Q: The target is a Bordetella peptidase C39 domain-containing protein: MSTFRRKQFYDNSCGAATLLCAAGELGITHLPHIPNTMLMGQELQSNNTCESAIYYMTCGASLGPTPFFNLEKGGYSFPHNIVFAGRMLGLDAEVYMENACTSGLLKALYPRCEQLCAQSGVLVKYRKRPALLESQRALKIMGVMKLLGLHYVMERPNGTYMDPADGRNFPDLKAMNNSWAKCYAETGISIVLQKA

The starting antibody Fv is: VH: EVKLVESGGGLVKPGGSLKLSCAASGFTFSKYFMSWVRQTPEKRLEWVATIGLEGDVTYSLDSVKGRFTFFRDNARNTLYLQMSSLRSEDTAMYFCSRQNDGIAGLYWGQGTLVTVSS VL: DVLMTQTPLSLPVGLGDQASISCRSSQSLEFFFGTNYLEWYLQKPGQSPKLLIYKASNRASGVPDRFSGSGSGTDFTLKISRVEAEDLGVYYCFQSYSPHKTFGGGTKLEIK

Predicted structure:
């Protein structure tokens, strides 16, 4: 599988950028039909156009009578929107909430996450995530500034990471946290993706 | 305040060429898909083209392919339409529009008139 | 291409009357979870088109509540509960579901 990386193009599009890279590494070659994005069957590439189309889904703008957004002011990509966008891309998802303390806090932050993931056929698992298979990638939710902010990074089966904040690959979590004083805290929430 | 100003319209003969510009302000231009929409003298609206963030044309009308070239200059916040081999049926008011999430044409310019006449 | 058929082509109404405009698409505009990619625009004389309704039933910011949109799939309706003089112009439905975005032919709202 080819490695993918990119720097997120929008302030809050880290989930979309990370999902794009995971999809590419998992062998997704073309975007699905995503209404209003004008993309149908386009080649999946690590570029701003593809990220924008995915972000339209992951920020929630593509569904229902949600408030009007523009992508410049798009919101954080909630786990259930990552699950939905993953399914549109041809990926299956498993959602893990490993840590009882931080899962309780993040369950308060994402009170409808279980219900909304279930609408895409995905049950949230309250247990330790198994080791990643070679056919899998994980989108990990990291805490920033003592959990005052949240951020997505990709973890690979070989223990390497891609961080969309700067588009860099890292050999492990320690190396990532030493770079530019990122100081990410693990939340215990991860979304494991594989080709459907 | 989002503002889109089209320019470059005029009278040309069939087979002629014309370059339209759309100056954008009030938003981060490089973060938005942009579009050209035209309105014929019969008041029909046609979506002419959509230009992605890389300058890639993600859609264009079949009737203008090979004749119209679409591009953008993100450094100058300007969208362009180079028209060639113009036909009488290309006569229209040309609008640029900012593509927005969930809404295709929230912001429109005032338009620039292109008349193709013998 | 998605064909958008608008009826009527011209709609004379009295001030204060209800107006109803129909739009039919040649294919479904419905995405997941009941989201329909259908918009309504009003073009007043001498102006650019302005958005009234997005995703079939949501009023754009600043649009009076006398405007309402309804419908799903292939059949959509715009209603104006009490027509005012400022409502004059041409109304267009528009689909953004397909990459080949298309407008309806327009409905001219006229007083009397």
């Amino acid at each position: 599988m080819s490695t993918f990386r990119r720097k997120q193009f929008y302030d809050n599009s880290c989930g979309a950028a990370t999902l794009l890279c995971a999809a590419g590494e998992l062998g997704i070659t073309h975007l699905p039909h995503i209404p209003n994005t004008m993309l149908m069957g386009q080649e999946l590439q690590s570029n701003n156009t593809c990220e924008s189309a995915i972000y339209y889904m992951t920020c929630g703008a593509s569904l229902g009578p949600t408030p009007f957004f523009n992508l410049e002011k798009g919101g954080y990509s909630f786990p259930h929107n990552i699950v939905f966008a993953g399914r549109m891309l041809g990926l299956d998802a498993e959602v893990y909430m490993e840590n009882a303390c931080t899962s309780g806090l993040l369950k308060a932050l994402y009170p409808r996450c279980e219900q909304l993931c279930a609408q895409s056929g995905v049950l949230v698992k309250y247990r330790k995530r198994p080791a990643l298979l070679e056919s899998q990638r994980a989108l990990k939710i990291m805490g920033v500034m003592k959990l005052l902010g949240l951020h997505y990074v990709m973890e690979r089966p070989n223990g390497t990471y891609m961080d969309p904040a700067d588009g860099r690959n890292f050999p492990d979590l320690k190396a990532m946290n030493n770079s530019w004083a990122k100081c990410y805290a693990e939340t215990g929430i991860s979304i494991v993706l594989q080709k459907a | 305040e989002v503002k889109l100003v089209e320019s470059g319209g005029g009278l040309v003969k069939p087979g002629g060429s014309l370059k339209l510009s759309c100056a954008a302000s009030g938003f981060t231009f490089s973060k938005y898909f942009m579009s050209w929409v035209r309105q014929t003298p019969e008041k029909r609206l046609e979506w002419v083209a959509t230009i992605g963030l890389e300058g890639d044309v993600t859609y264009s009308l079949d009737s203008v392919k090979g004749r119209f070239t679409f591009f953008r200059d993100n450094a100058r916040n300007t969208l362009y339409l180079q028209m060639s081999s113009l036909r009488s049926e290309d006569t229209a008011m040309y609008f640029c529009s900012r593509q927005n999430d969930g809404i295709a044409g929230l912001y429109w310019g005032q338009g620039t008139l292109v008349t193709v006449s013998s | 291409d998605v064909l958008m058929t608008q009826t009527p082509l011209s709609l004379p109404v009295g001030l204060g009357d209800q107006a109803s405009i129909s739009c039919r698409s040649s294919q479904s505009l419905e995405f997941f979870f009941g989201t329909n990619y259908l918009e309504w625009y009003l073009q007043k004389p001498g102006q650019s088109p302005k958005l009234l309704i997005y995703k079939a039933s949501n009023r754009a910011s600043g649009v009076p509540d006398r405007f309402s949109g309804s419908g799903s799939g292939t059949d959509f309706t715009l209603k104006i509960s009490r027509v005012e003089a400022e409502d004059l112009g041409v109304y267009y439905c528009f689909q953004s579901y397909s990459p080949h975005k298309t407008f309806g032919g327009g409905t001219k709202l006229e007083i009397k």

A: Every structure and binding effect here is a prediction from modelled interfaces, not a measurement.

Q: Numbering sequentially along each chain, heavy-chain T28 in CDR-H1 hydrogen-bonds to target E72. Give me a call on T28D: keep, cut, or indifferent?

A: Indifferent; predicted binding is flat, so T28 stays. Aspartate trades that bond for a like charge beside E72, apparently at little cost.

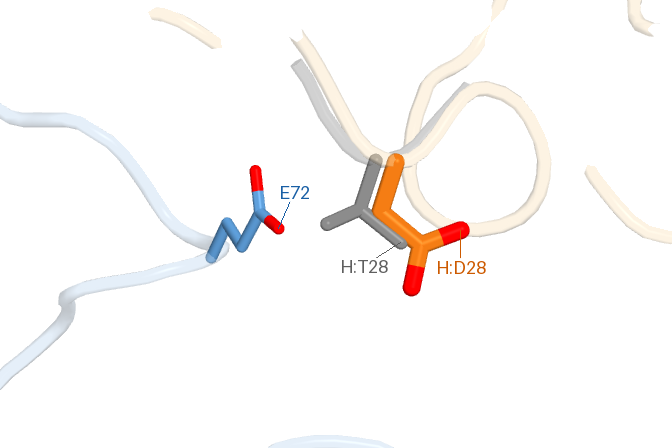
Heavy-chain T28D beside target E72, with the old side chain gray, the new one orange and target residues blue. The close-ups each come from a single predicted structure, whose polar contacts are dashed; the text counts only contacts that most of the models share.

Q: Heavy-chain L53 in CDR-H2 touches target F9, N48 and T49. Light-chain F31 in CDR-L1 rests against target P35, L63, F84 and M88. Assume L53I and F31I are introduced. Is binding predicted to drop?

A: Yes, steeply. I53 still reaches the target, but I31 has no stable contact. Losing a ring from that hydrophobic patch is the likelier cause, though neither edit is isolated.

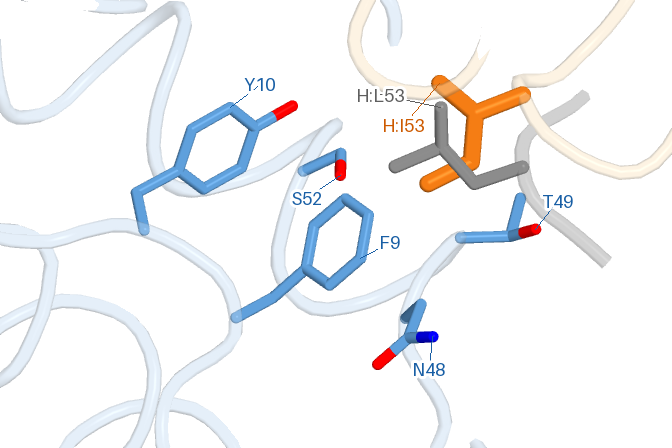
Heavy-chain L53I with target F9, N48, T49 and S52.

Q: Light-chain F33 lies against target L63, F84 and Q119. Before I put F33Y on the order sheet, does it hurt binding?

A: No, it's predicted to be essentially neutral, and the incumbent stands. Tyrosine loses Q119 but keeps L63 and F84, suggesting the ring does the work.

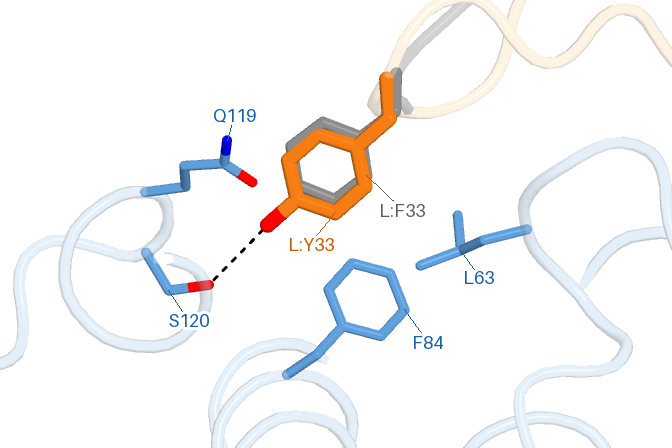
Light-chain F33Y with target L63, F84 and Q119.

Q: Heavy-chain T50 grazes target M38. Light-chain S96 in CDR-L3 touches target N36, and their backbones hydrogen-bond. Is the T50W, S96G candidate worse at binding than the incumbent?

A: Yes, it's predicted to be worse. W50 spreads over target T37, M38 and M40, while G96 keeps only the backbone bond. Crowding or a looser loop could be responsible, but the contacts don't settle it.

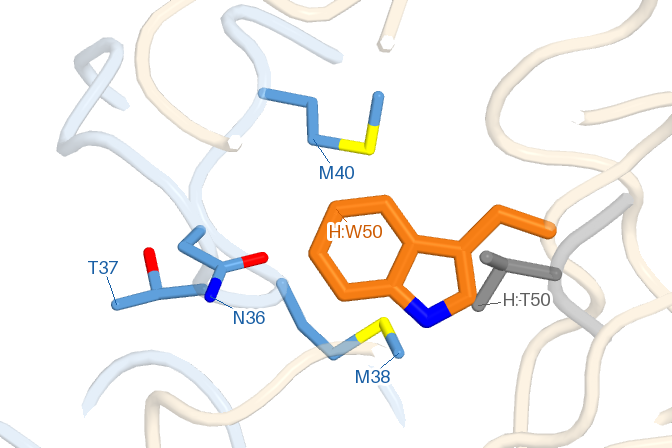
Heavy-chain T50W with target T37, M38 and M40.

Q: Heavy-chain Y32 in CDR-H1 hydrogen-bonds to target N70 and E72, and light-chain K55 in CDR-L2 to the backbone of target A61. Assess whether Y32I with K55G is likely to gain or lose affinity.

A: It's predicted to lose affinity. Neither replacement holds on to the target. Both remove side-chain hydrogen-bond donors, which probably explains the loss, though their shares are unknown.

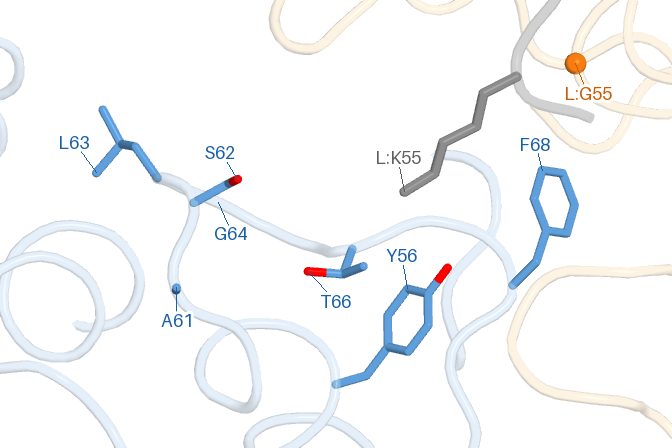
Light-chain K55G with target A61, S62 and G64.

Q: Heavy-chain G52 in CDR-H2 only brushes target T49. Does G52S strengthen binding?

A: Yes, predicted binding strengthens, and this becomes the incumbent. Serine nestles against target M38 and T49, while heavy-chain E54 takes over hydrogen bonding to T49 from heavy-chain D56. A small side chain probably fills spare room and steadies the loop.

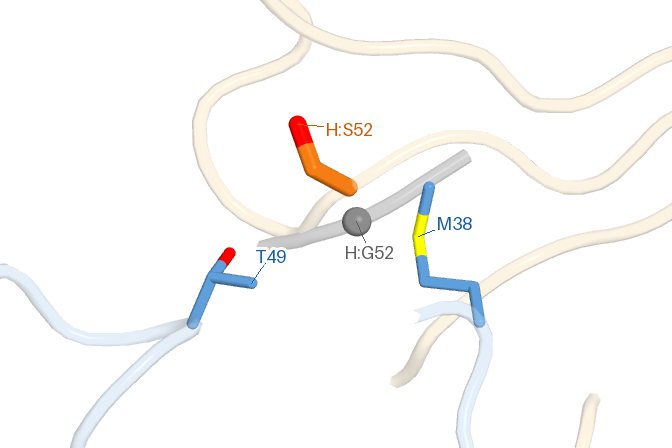
Heavy-chain G52S with target M38 and T49.

Q: Heavy-chain G102 in CDR-H3 makes a backbone hydrogen bond to target N36. Light-chain framework Y54 touches target T66 and P67, bonding to the T66 backbone. Keep, cut, or indifferent on G102L with Y54I?

A: Cut; predicted binding worsens. L102 reaches target Y56, T66, F69 and N70 but loses the N36 bond, and I54 merely skims target F68. The added hydrophobic contact apparently cannot repay the lost bonds and ring.

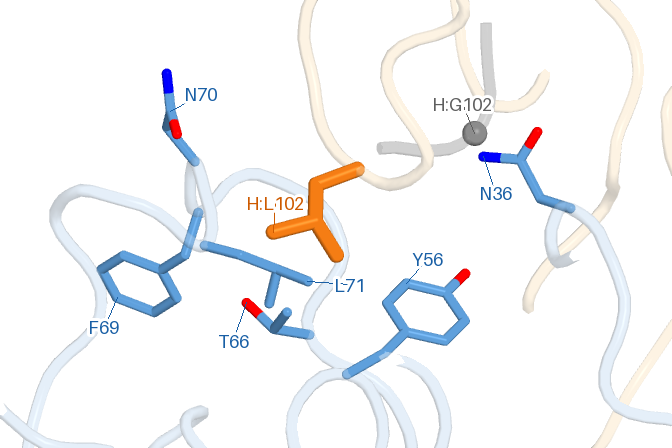
Heavy-chain G102L near target N36, Y56, T66 and F69, with the old binder laid onto the new pose.

Q: Heavy-chain F33 touches target M38, T49 and S52, and heavy-chain V57 in CDR-H2 touches M38. With F33D and V57I, is binding predicted to drop?

A: No, it's predicted to rise, and both edits join G52S in the incumbent. D33 retains only M38, while I57 spans target M38, Q42 and T49. Heavy-chain E54 and D56 regain hydrogen bonds to target N48 and T49, respectively. Isoleucine's longer reach may help, as may removing the bulky ring; neither edit earns the credit alone.

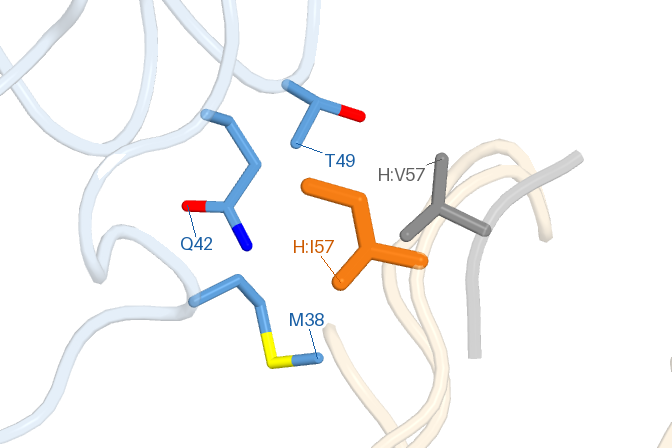
Heavy-chain V57I with target M38, Q42 and T49.

Q: Heavy-chain S52 now touches target M38, and heavy-chain I57 has those three contacts. Before I order S52N with I57Y, do they hurt?

A: Yes, predicted binding suffers. N52 adds a hydrogen bond to target T49, but heavy-chain D56 loses its own, and Y57 keeps only M38. Two larger side chains may be too much for this corner.

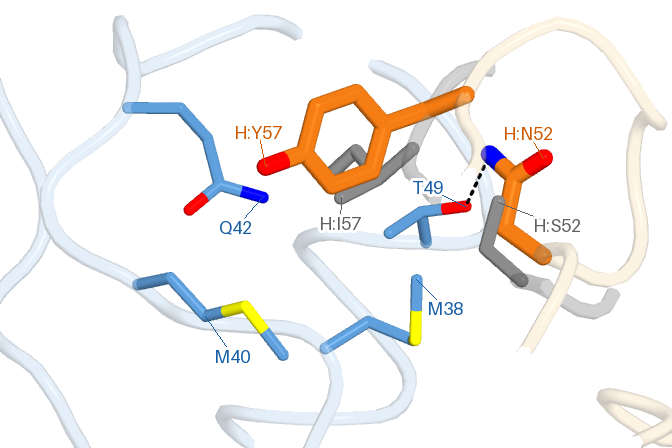
Heavy-chain S52N and I57Y with target M38, Q42 and T49.

Q: In CDR-H2, heavy-chain E54 hydrogen-bonds to target N48, and heavy-chain D56 to target N47 and T49. Is the E54F, D56H candidate worse than the incumbent?

A: Yes, it's predicted to be far worse. The modelled placement is too uncertain to read contacts from. Replacing both carboxylates with rings plausibly mismatches this polar patch.

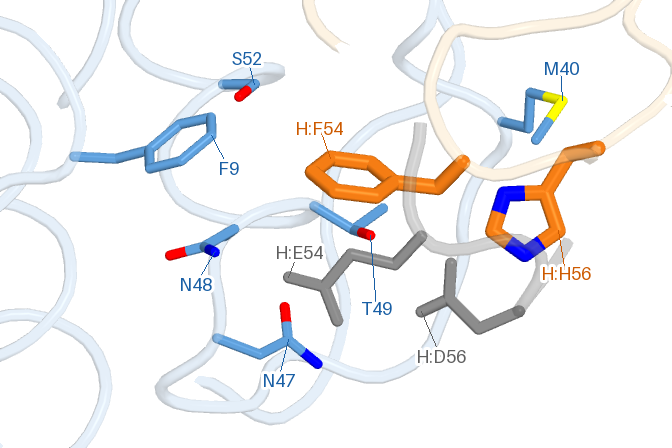
Heavy-chain E54F and D56H with target N47, N48 and T49.

Q: Light-chain F32 in CDR-L1 lies against target F84 and M88. Is F32Y likely to gain or lose affinity?

A: Likely neither; predicted affinity holds, and F32 stays. Tyrosine preserves both contacts, so there seems to be room for the hydroxyl but no reward for it.

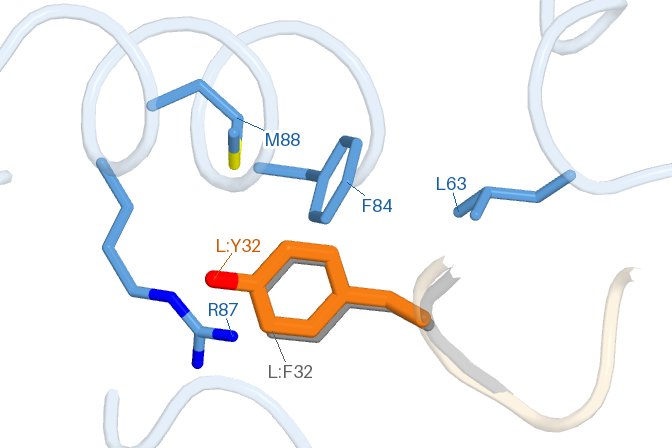
Light-chain F32Y with target F84 and M88.

Q: Light-chain P99 in CDR-L3 sits against target M40. Does P99Y strengthen binding?

A: No, predicted binding gets much weaker. Tyrosine meets target H33 instead, and heavy-chain D33 and S52 both lose target M38. Proline's compact, rigid ring probably preserves a fit on which both chains depend.

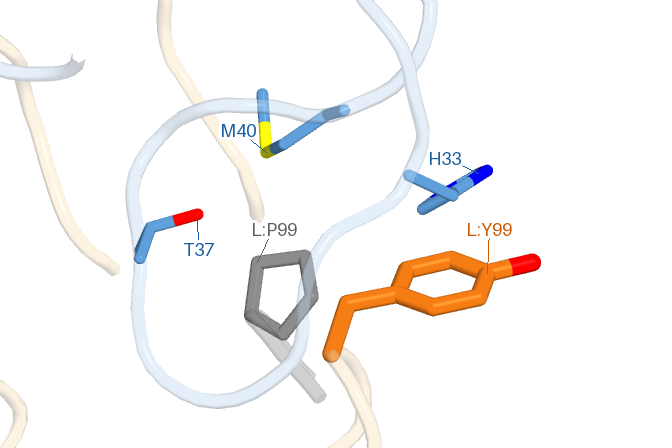
Light-chain P99Y with target H33 and M40.

Q: Heavy-chain L53 touches target F9 and N48 in the incumbent. What's your call on L53N?

A: Cut; predicted binding worsens sharply. Asparagine hydrogen-bonds to target T49 and S52 but gives up F9 and N48. Those bonds apparently cannot replace leucine's nonpolar fit against the phenylalanine.

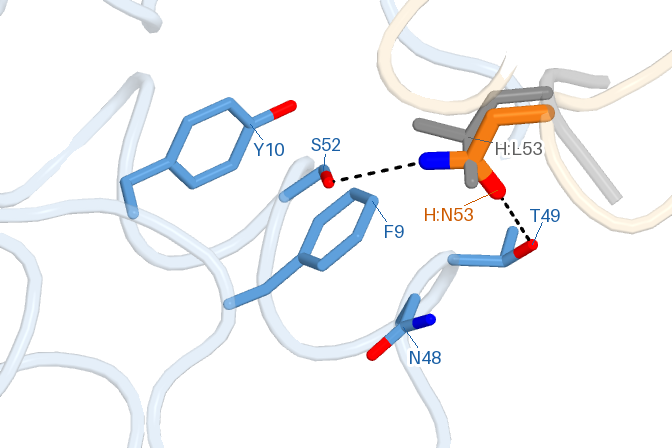
Heavy-chain L53N with target F9, N48, T49 and S52.

Q: Light-chain Y37 in CDR-L1 touches target P35 and N36 and hydrogen-bonds to target Y56 and the S62 backbone. Light-chain Y97 in CDR-L3 lies against target H33 and P35, its backbone bonding to H33. Assume Y37L and Y97A are introduced. Is binding predicted to drop?

A: Yes, heavily. L37 makes no lasting contact, A97 only grazes P35 and N36, and the binder shifts position. The two tyrosines probably help seat it on this target loop.

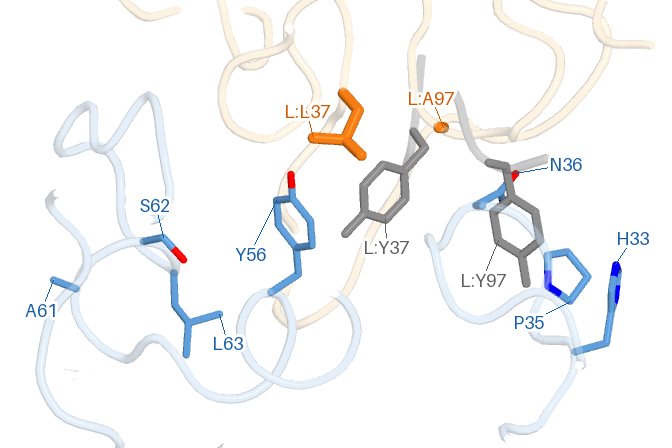
Light-chain Y37L and Y97A with target H33, P35, N36, Y56 and S62.

Q: Heavy-chain E54 bonds to both the side chain and backbone of target N48. Before E54S goes on the order sheet, does it hurt?

A: No, it's predicted to be about neutral, so E54 stays. Serine hydrogen-bonds to target T49 instead, suggesting a polar group suffices without the charge.

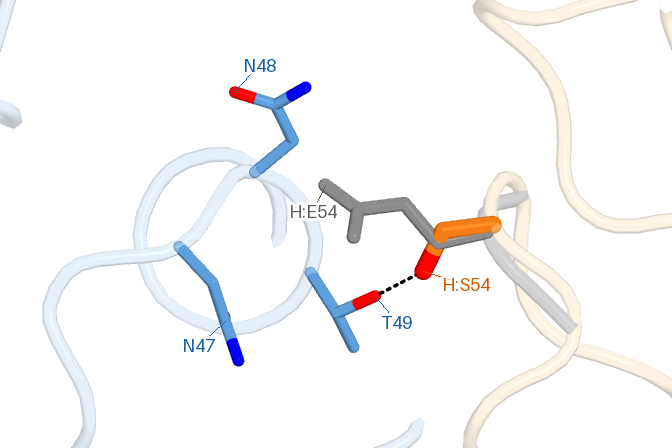
Heavy-chain E54S with target N48 and T49.

Q: Heavy-chain L53 touches target F9 and N48, and light-chain Y97 touches target H33 and P35. Is the L53S, Y97A candidate worse than the incumbent?

A: Yes, far worse by prediction, with no reliable binding arrangement. Both edits strip away packing surface. The loss fits the L53N result, but Y97A never appears alone, so its own cost is unknown.

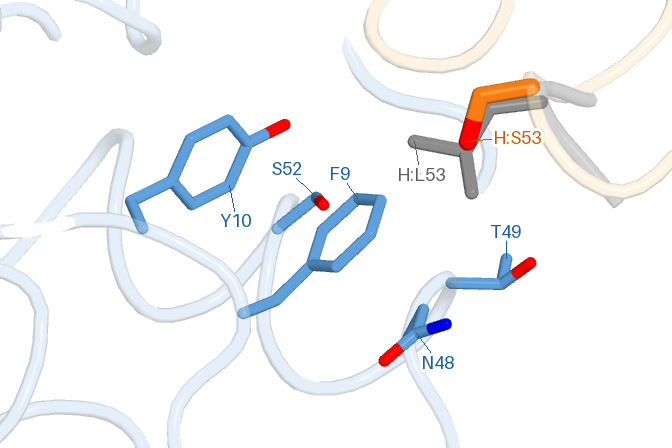
Heavy-chain L53S near target F9 and N48, with the variant laid onto the earlier design's pose.

Q: Which design comes out best?

A: The incumbent carrying heavy-chain F33D, G52S and V57I, which has a confidently modelled interface and is predicted to bind better than the start: VH: EVKLVESGGGLVKPGGSLKLSCAASGFTFSKYDMSWVRQTPEKRLEWVATISLEGDITYSLDSVKGRFTFFRDNARNTLYLQMSSLRSEDTAMYFCSRQNDGIAGLYWGQGTLVTVSS VL: DVLMTQTPLSLPVGLGDQASISCRSSQSLEFFFGTNYLEWYLQKPGQSPKLLIYKASNRASGVPDRFSGSGSGTDFTLKISRVEAEDLGVYYCFQSYSPHKTFGGGTKLEIK

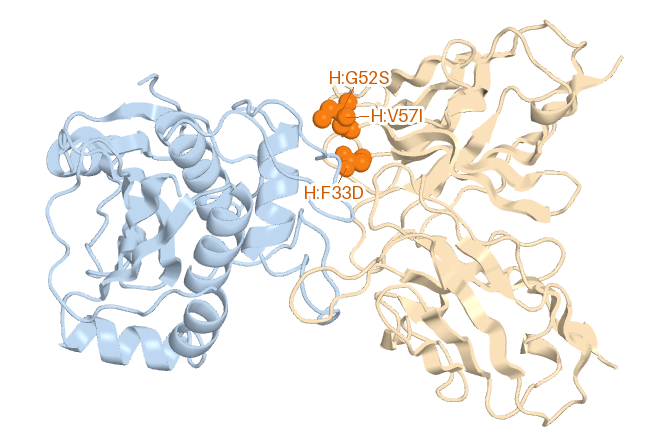
The final complex, with the target pale blue, the binder pale orange and side chains that differ from the start as orange spheres.

Q: What does this target want from a binder?

A: The predictions favor light-chain aromatics at 31 to 33 over target L63, F84 and M88, with tyrosine tolerated at 32 or 33. They favor light-chain Y37 and Y97 around target P35, and proline at light-chain 99 against target M40.

On the heavy chain, they favor leucine at 53 against target F9, a small serine at 52, and D33 paired with I57 around target M38. Polar groups at heavy-chain 54 and 56 suit target N47 to T49. Heavy-chain Y32 and light-chain K55 supply further hydrogen bonds that look worth keeping, though that evidence comes from paired edits.

The predictions argue against making heavy-chain 53 polar, putting a large ring at light-chain 99, or stripping the tyrosines around target P35. Candidates that add rings to CDR-H2 all fare worse, always with a second edit present, and new contacts alone are no guarantee of better predicted binding.